The target was a DUF493 domain-containing protein from Flavobacteriaceae: MNQQQEDFFERLKEELDKSTESWPLDYLYKFIVPNDENKIQQIESAFAGSDAKFTTKQSGKGNFISVSIRVMMPDADSIIDKYKQVSSVEGIISL

The starting design was an 86-residue minibinder: KKKKKKKKIYKIRIRFLRLQFQEQAKKNSKKIKRFKKKFRKFMEKAEKIIERLFEHGDDEEEEEEFDDVIDAAAAIFFEVVKAIKQ

Here is the predicted structure of the unmutated complex.
């Protein structure tokens, strides 16, 4: 599990650095968690103090929440740091 | 072009979702066999939408369709995670 995350982070950073001509970049995070207010708050707190715009969507059965976060990110390392910050949320699926 | 670069980013992110699912599948492949087919089908749809986004160059409608497909695939993944914990 940690190895797969590290591989994702390495590939994402490499492609972001290669393909992004100017910063900051308008980045759209997507996270999916069980329908649990505590987990949603943990995700939101990782983006506290930023210009992040949150959109949440429940599953058809209401068992999970899709959290979309649109935010201007200053560099690839910052983008990856947010993935790392929320990776501790139990049951999170990160995209 | 900027859209081709964004396409590759989306492909990397979609691959990460697939890898997260594969990791859960290692834990109990019998319980998730029926979910594997559904998950693969949705991931294939997501890849096709990515290709379409970069052929015609516009689309709040295509982004919305992509979001819906991803949400459906994640719902399958959540059901798999729930089943494995039991």
């Amino acid at each position: 599990m940690n190895q797969q995350q590290e591989d994702f982070f390495e590939r994402l950073k490499e492609e972001l650095d290669k393909s992004t001509e100017s910063w900051p970049l308008d980045y759209l995070y997507k996270f999916i968690v069980p329908n649990d207010e505590n987990k949603i708050q943990q995700i939101e707190s990782a983006f506290a103090g930023s210009d992040a715009k949150f959109t949440t969507k429940q599953s058809g059965k209401g068992n999970f929440i899709s959290v979309s976060i649109r935010v201007m990110m200053p560099d690839a390392d910052s983008i990856i740091d947010k993935y790392k910050q929320v990776s501790s949320v139990e049951g999170i699926i990160s995209l | 072009k900027k859209k081709k670069k964004k396409k590759k980013i989306y492909k990397i992110r979609i691959r990460f979702l697939r890898l997260q699912f594969q990791e859960q599948a290692k834990k109990n492949s019998k319980k998730i066999k029926r979910f594997k087919k559904k998950f693969r089908k949705f991931m294939e749809k997501a890849e096709k939408i990515i290709e379409r986004l970069f052929e015609h160059g516009d689309d709040e409608e295509e982004e919305e369709e992509f979001d819906d497909v991803i949400d459906a695939a994640a719902a399958i993944f959540f059901e798999v995670v729930k089943a494995i914990k039991q």

The site combined a helical face of the target, bearing Phe8, Leu12 and Leu16, with strands carrying Lys30, Ile32, Phe64 and the C-terminal Ile93, Ser94 and Leu95. The binder's first helix lay along the helical face and the C-terminus, while its third helix covered the strands. All structures and effects on binding were computed rather than measured, and may be mistaken. Each variant was compared with the reference, the best design up to that point.

## Variant 1: position 8

K8Y came out behind in the prediction. Lys8, in the binder's first helix, had rested against the target's Glu15. With tyrosine the complex could not be modelled reliably, so the cause was uncertain, though a rigid ring may have fitted less well than a flexible, positive chain beside that acid.

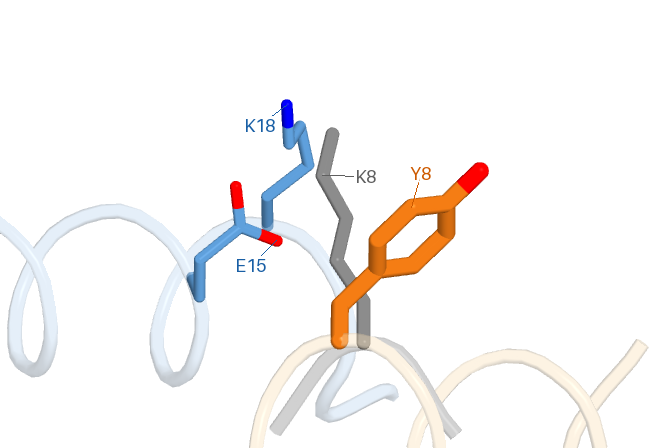
K8Y near the target's Glu15 and Lys18, with the old side chain gray, the new one orange and target residues blue. Throughout, dashed lines are the polar contacts of just the one model drawn; the discussion ignores those that don't recur across predictions.

## Variant 2: positions 2, 71 and 78

K2G, D71G and F78Y together left the prediction about level. Position 2 had no lasting contact either way. In the third helix, Tyr78 kept phenylalanine's contacts with the target's Pro34 and Phe64 and added hydrogen bonds to the backbone of Ile32 and Gly91. Gly71, however, gave up a salt bridge to the target's Lys57 and a hydrogen bond to Ser66. Gain and loss may have cancelled.

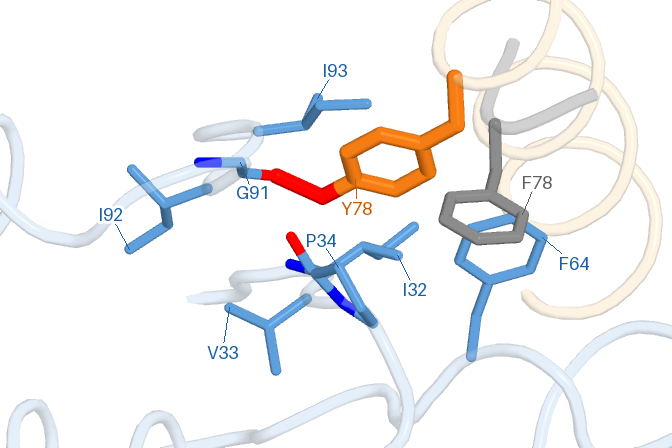
F78Y among the target's Ile32, Pro34, Phe64, Gly91 and Ile93.

## Variant 3: positions 9, 23 and 77

The variant with I9L, E23Y and F77L fell behind in the prediction. Ile9 had sat against the target's Leu12, Glu15 and Leu16, and Phe77 against Ile93, while Glu23 only grazed Gln4. Two nonpolar contacts were thus reshaped at once, but no dependable pose emerged to show which mutation mattered.

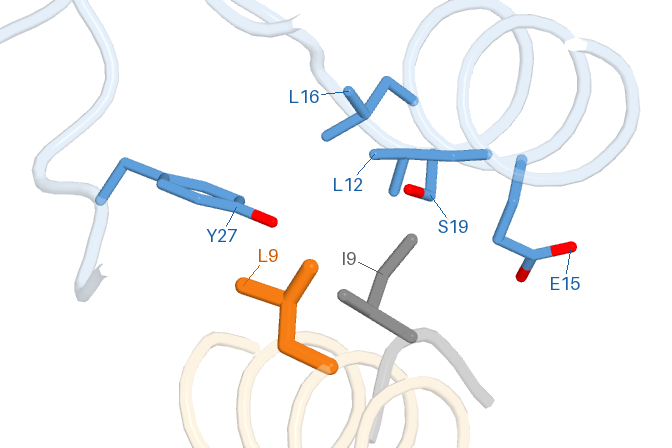
I9L with the target's Leu12, Glu15, Leu16, Ser19 and Tyr27.

## Variant 4: position 17

L17F came out far ahead in the prediction and became the reference. From the first helix, Leu17 had reached only the target's Leu95, whereas Phe17 spanned both Ile93 and Leu95. The broader ring probably covered more of this hydrophobic strand. Salt bridges also appeared from the binder's Arg15 and Asp67 to the target's Asp7 and Lys57, respectively.

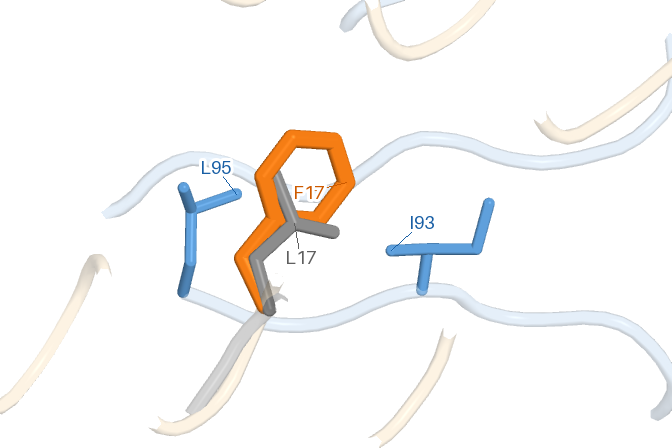
L17F beside the target's Ile93 and Leu95.

## Variant 5: position 19

With L19F, the prediction hardly moved, and the reference stood. Leu19 had only brushed the target's Gln4, and the phenyl ring made fuller contact. Covering a polar side chain probably offered little, and the binder also lost Arg15's salt bridge and Arg13's hydrogen bond to the target's Leu95.

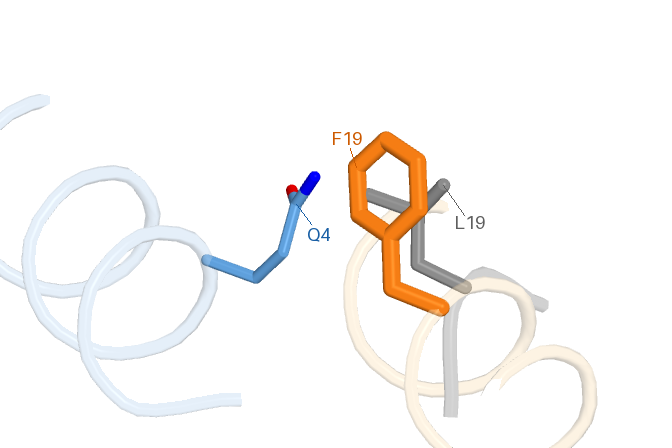
L19F next to the target's Gln4.

## Variant 6: positions 20, 71 and 74

Combining Q20E, D71S and A74M put the design far behind in the prediction. Gln20 had hydrogen-bonded to the backbone of the target's Ser94, and glutamate, lacking the amide donor, did not. Ser71 lost aspartate's salt bridges to the target's Lys30 and Lys57. Met74 reached the target's Ile93 as well as Ile32. The polar losses offered a plausible explanation, although crowding by methionine could not be excluded.

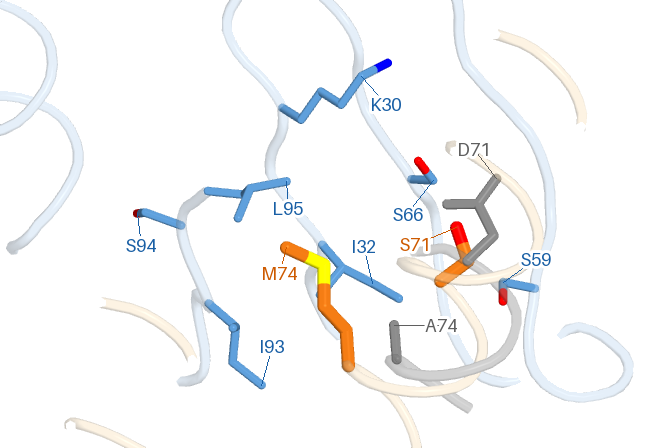
A74M and D71S with the target's Lys30, Ile32, Ser59, Ser66 and Ile93.

## Variant 7: positions 5, 56 and 78

K5Q, H56S and F78Y came out ahead in the prediction, and all three were carried forward. Gln5 exchanged a salt bridge with the target's Glu21 for hydrogen bonds to Ser19 and Thr20. Position 56, in a binder loop, stayed clear of the target. Tyr78 again bonded to the backbone of the target's Ile32 and Gly91, this time with Asp71 retained. A hydroxyl on a ring seemed well suited to this mix of nonpolar surface and exposed backbone, but its contribution was not isolated.

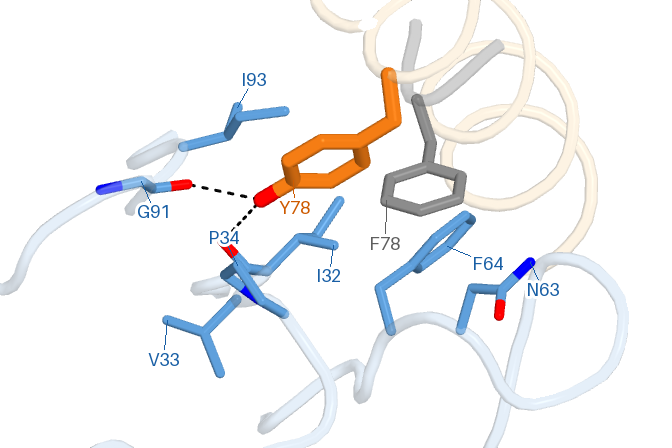
F78Y with the target's Ile32, Pro34, Phe64, Gly91 and Ile93.

## Variant 8: position 16

The prediction placed F16L behind the reference. Phe16 had touched the target's Gln4, Gln5, Phe8 and Ser94. Leucine kept the last two and reached Tyr83, but left both glutamines, and the binder's Lys8 and Ile9 lost contacts with the target's helix. In this setting, the smaller side chain apparently supported the meeting of the helices less well.

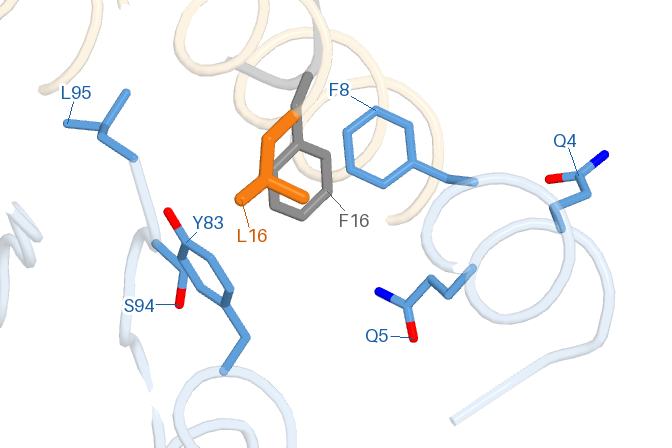
F16L amid the target's Gln4, Gln5, Phe8, Tyr83 and Ser94.

## Variant 9: positions 5, 8, 16 and 19

Q5T, K8L, F16L and L19F together moved ahead in the prediction and formed the new reference. The pose shifted: Thr5 left the target's Ser19 and Thr20 for Leu25, and Leu8 met Ser19 where lysine had met Glu15. Removing that lysine also ended a likely repulsion with the target's Lys18. Leu16 lay against the target's Phe8, Tyr83, Ser94 and Leu95, while Phe19 covered Gln4, Gln5 and Phe8.

Neither F16L nor L19F had helped alone. Here the ring at 19 took over surface vacated at 16, which suggested cooperation, though the other two mutations may have mattered as much.

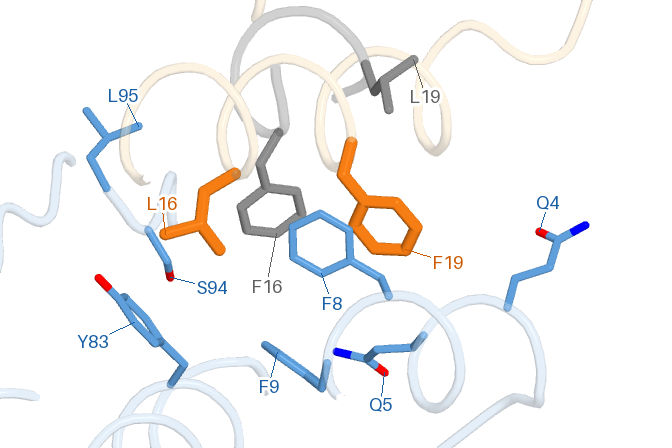
F16L and L19F with the target's Gln4, Gln5, Phe8, Tyr83, Ser94 and Leu95.

## Variant 10: positions 13, 15, 18 and 77

R13S, R15S, R18A and F77Y ended up behind in the prediction. Arg13 had hydrogen-bonded to the backbone of the target's Leu28 and lain along Lys30 and Leu95; the short serine retained only Leu95. Positions 15 and 77 kept their target partners, Phe8 and Ile93, and position 18 had none. Lost reach at 13 may have contributed, as may a broken salt bridge between the binder's Lys4 and the target's Glu21.

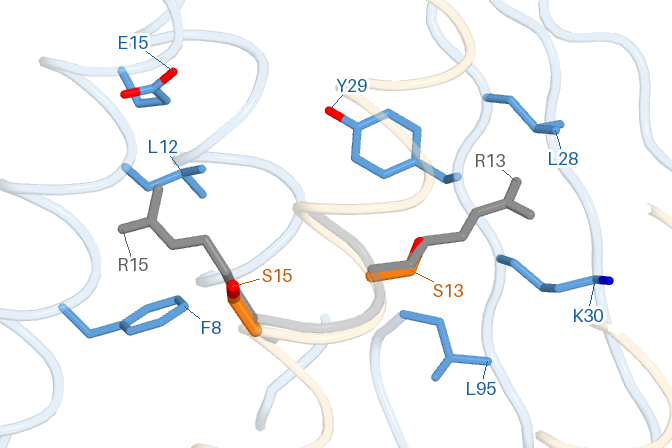
R13S and R15S near the target's Phe8, Leu28, Lys30 and Leu95.

## Variant 11: position 9

I9P dropped far behind in the prediction. Ile9 had rested on the target's Tyr27, whereas proline made no lasting contact. The binder's Lys4, Thr5 and Arg13 also lost interactions. Proline cannot donate a backbone hydrogen bond, so it probably disturbed the first helix besides removing a hydrophobic contact.

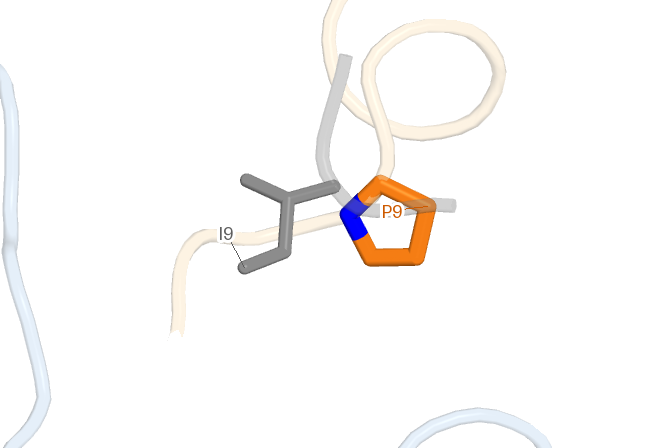
I9P, with the old binder laid onto the new pose and no target residue near enough to be drawn.

## Variant 12: positions 13, 71 and 77

A variant carrying R13S, D71E and F77Y trailed the reference in the prediction. Asp71 by now only skimmed the target, and the longer glutamate reached its Ser59 and Phe64 and bonded to the Gly60 backbone. Tyr77 stayed on the target's Ile93. The gains at 71 apparently fell short, as Ser13 again lost the target's Leu28 and Lys30, and the binder's Lys4 its salt bridge.

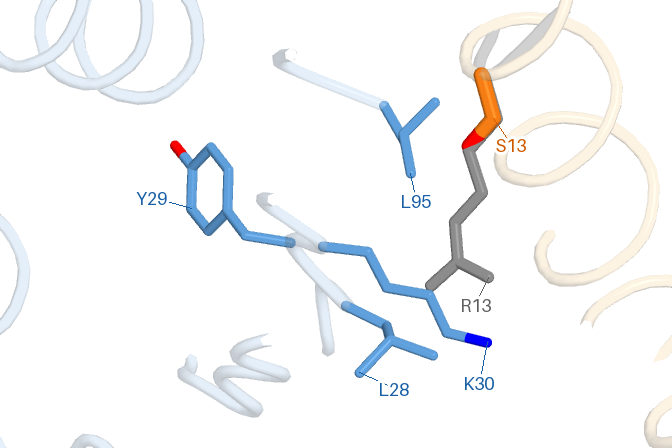
R13S beside the target's Leu28, Tyr29, Lys30 and Leu95.

## Variant 13: positions 5, 13 and 15

T5Q, R13S and R15A also came out behind in the prediction. Gln5 and Ala15 kept their predecessors' contacts with the target's Leu25 and Phe8, while Ser13 held only Leu95. The binder's Lys4 and Lys85 lost salt bridges to the target's Glu21 and Glu90. Suspicion fell again on position 13, though it had never been changed alone.

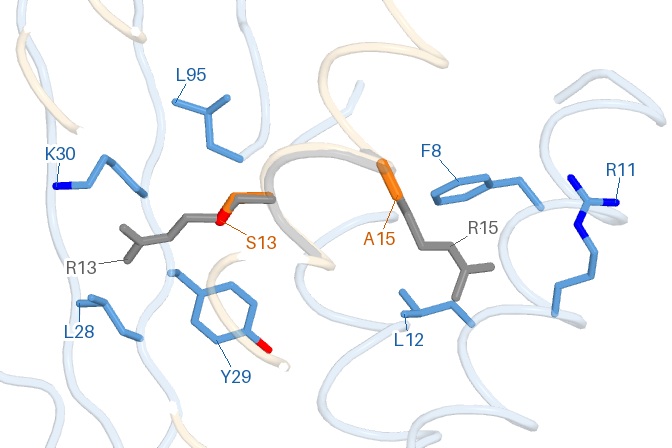
R13S and R15A with the target's Phe8, Leu28, Lys30 and Leu95.

## Variant 14: position 77

On its own, F77E came out far behind in the prediction. Phe77 had lain against the target's Ile93, and with glutamate no trustworthy pose was found. Placing a carboxylate against a hydrophobic side chain would cost it water without supplying a polar partner, a likely reason for the decline.

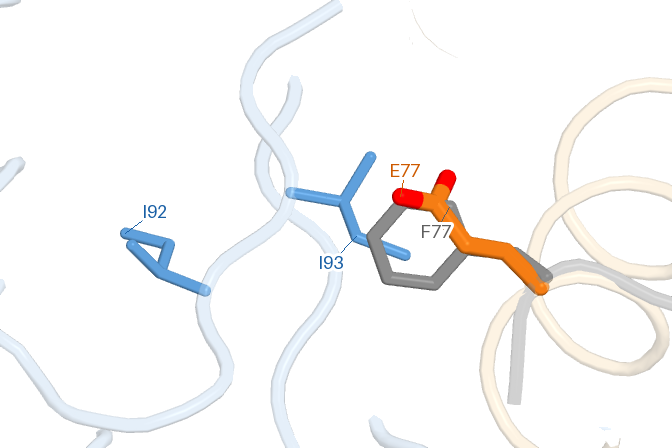
F77E by the target's Ile92 and Ile93.

## Variant 15: positions 4, 15, 75 and 77

The prediction for K4R, R15G, A75L and F77T lay far behind the reference. Arg4 did not keep lysine's salt bridge to the target's Glu21, and Gly15 scarcely reached Phe8. Leu75 and Thr77 still met the target's Phe64 and Ile93, but the binder's Thr5, Leu8 and Ile9 all lost their former partners. Glycine may have loosened the first helix, although no single cause could be separated.

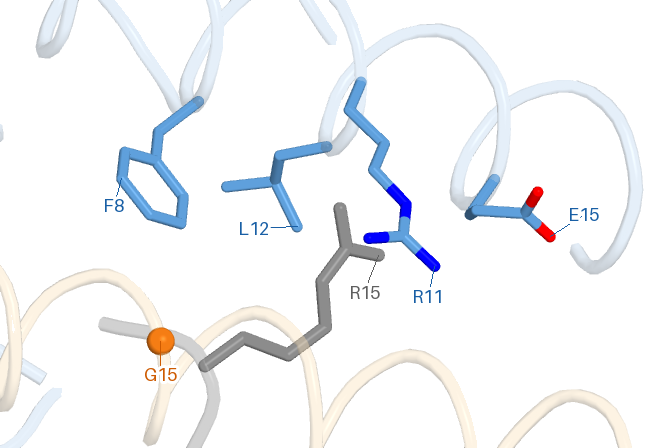
R15G facing the target's Phe8, Arg11, Leu12 and Glu15.

## Variant 16: positions 13, 15, 77 and 84

R13S, R15A, F77Y and I84E finished roughly even with the reference in the prediction and were not kept. Ser13 again touched only the target's Leu95, Ala15 and Tyr77 stayed on Phe8 and Ile93, and position 84 made no lasting contact. Arg13 was therefore not indispensable. Unlike the other Ser13 variants, this one preserved the binder's Lys4 salt bridge, but the mutated residues' own contacts did not explain the difference.

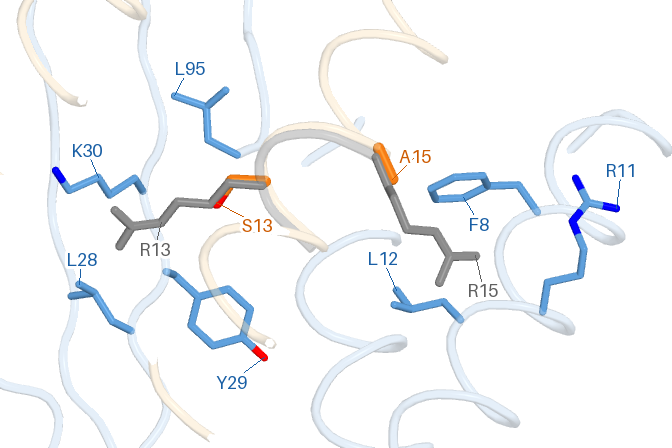
R13S and R15A alongside the target's Phe8, Leu28, Lys30 and Leu95.

## Variant 17: position 77

F77M made no appreciable difference to the prediction, and phenylalanine was retained. Methionine preserved the contact with the target's Ile93, although the binder's Ala74 left Phe64 and Lys85 lost its salt bridge. Beside the glutamate result, this suggested that the position needed nonpolar bulk more than an aromatic ring.

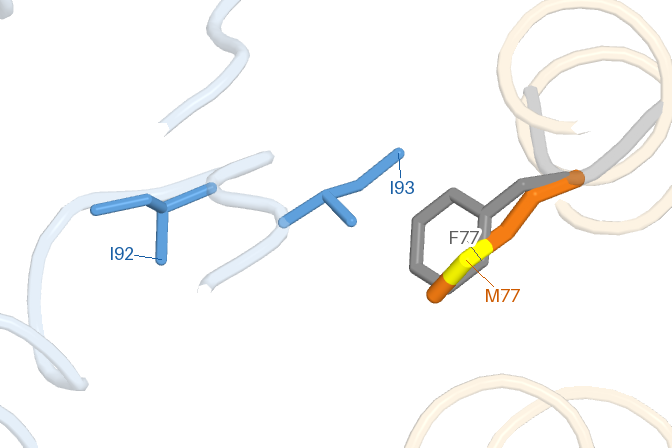
F77M against the target's Ile92 and Ile93.

## The final design and the target's preferences

The best design was variant 9, which came out far ahead of the start in the prediction, with a confidently modelled interface. It carried K5T, K8L, F16L, L17F, L19F, H56S and F78Y: KKKKTKKLIYKIRIRLFRFQFQEQAKKNSKKIKRFKKKFRKFMEKAEKIIERLFESGDDEEEEEEFDDVIDAAAAIFYEVVKAIKQ

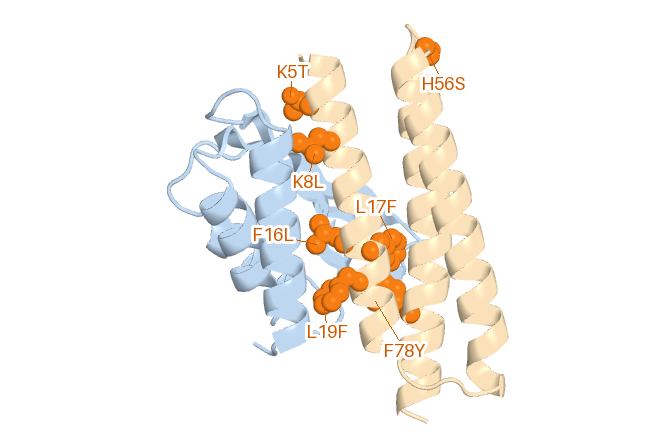
The whole final complex, with the target pale blue, the binder pale orange and side chains that differ from the start as orange spheres.

Above all, the predictions favored hydrophobic cover for the target's Ile93 and Leu95. Phenylalanine at binder position 17 gave the clearest single gain, and phenylalanine or methionine served at 77. Around the target's Phe8, the binder's Leu16 and Phe19 were favored only in combination, alongside Thr5 and Leu8. Farther along, the binder's Ile9 supplied a nonpolar partner for the target's Tyr27.

The favored polar groups had definite partners, though their support came from combined mutations. The binder's Tyr78 bonded to the backbone of the target's Ile32 and Gly91, Gln20 to that of Ser94 and, less essentially, Arg13 to that of Leu28, while Lys4 paired with the target's Glu21.

The predictions argued against glutamate at binder position 77, proline at 9 and, in the starting pose, tyrosine at 8. More tentatively, they disfavored glycine at 15 in the first helix and the joint loss of the amide at 20 and the acid at 71.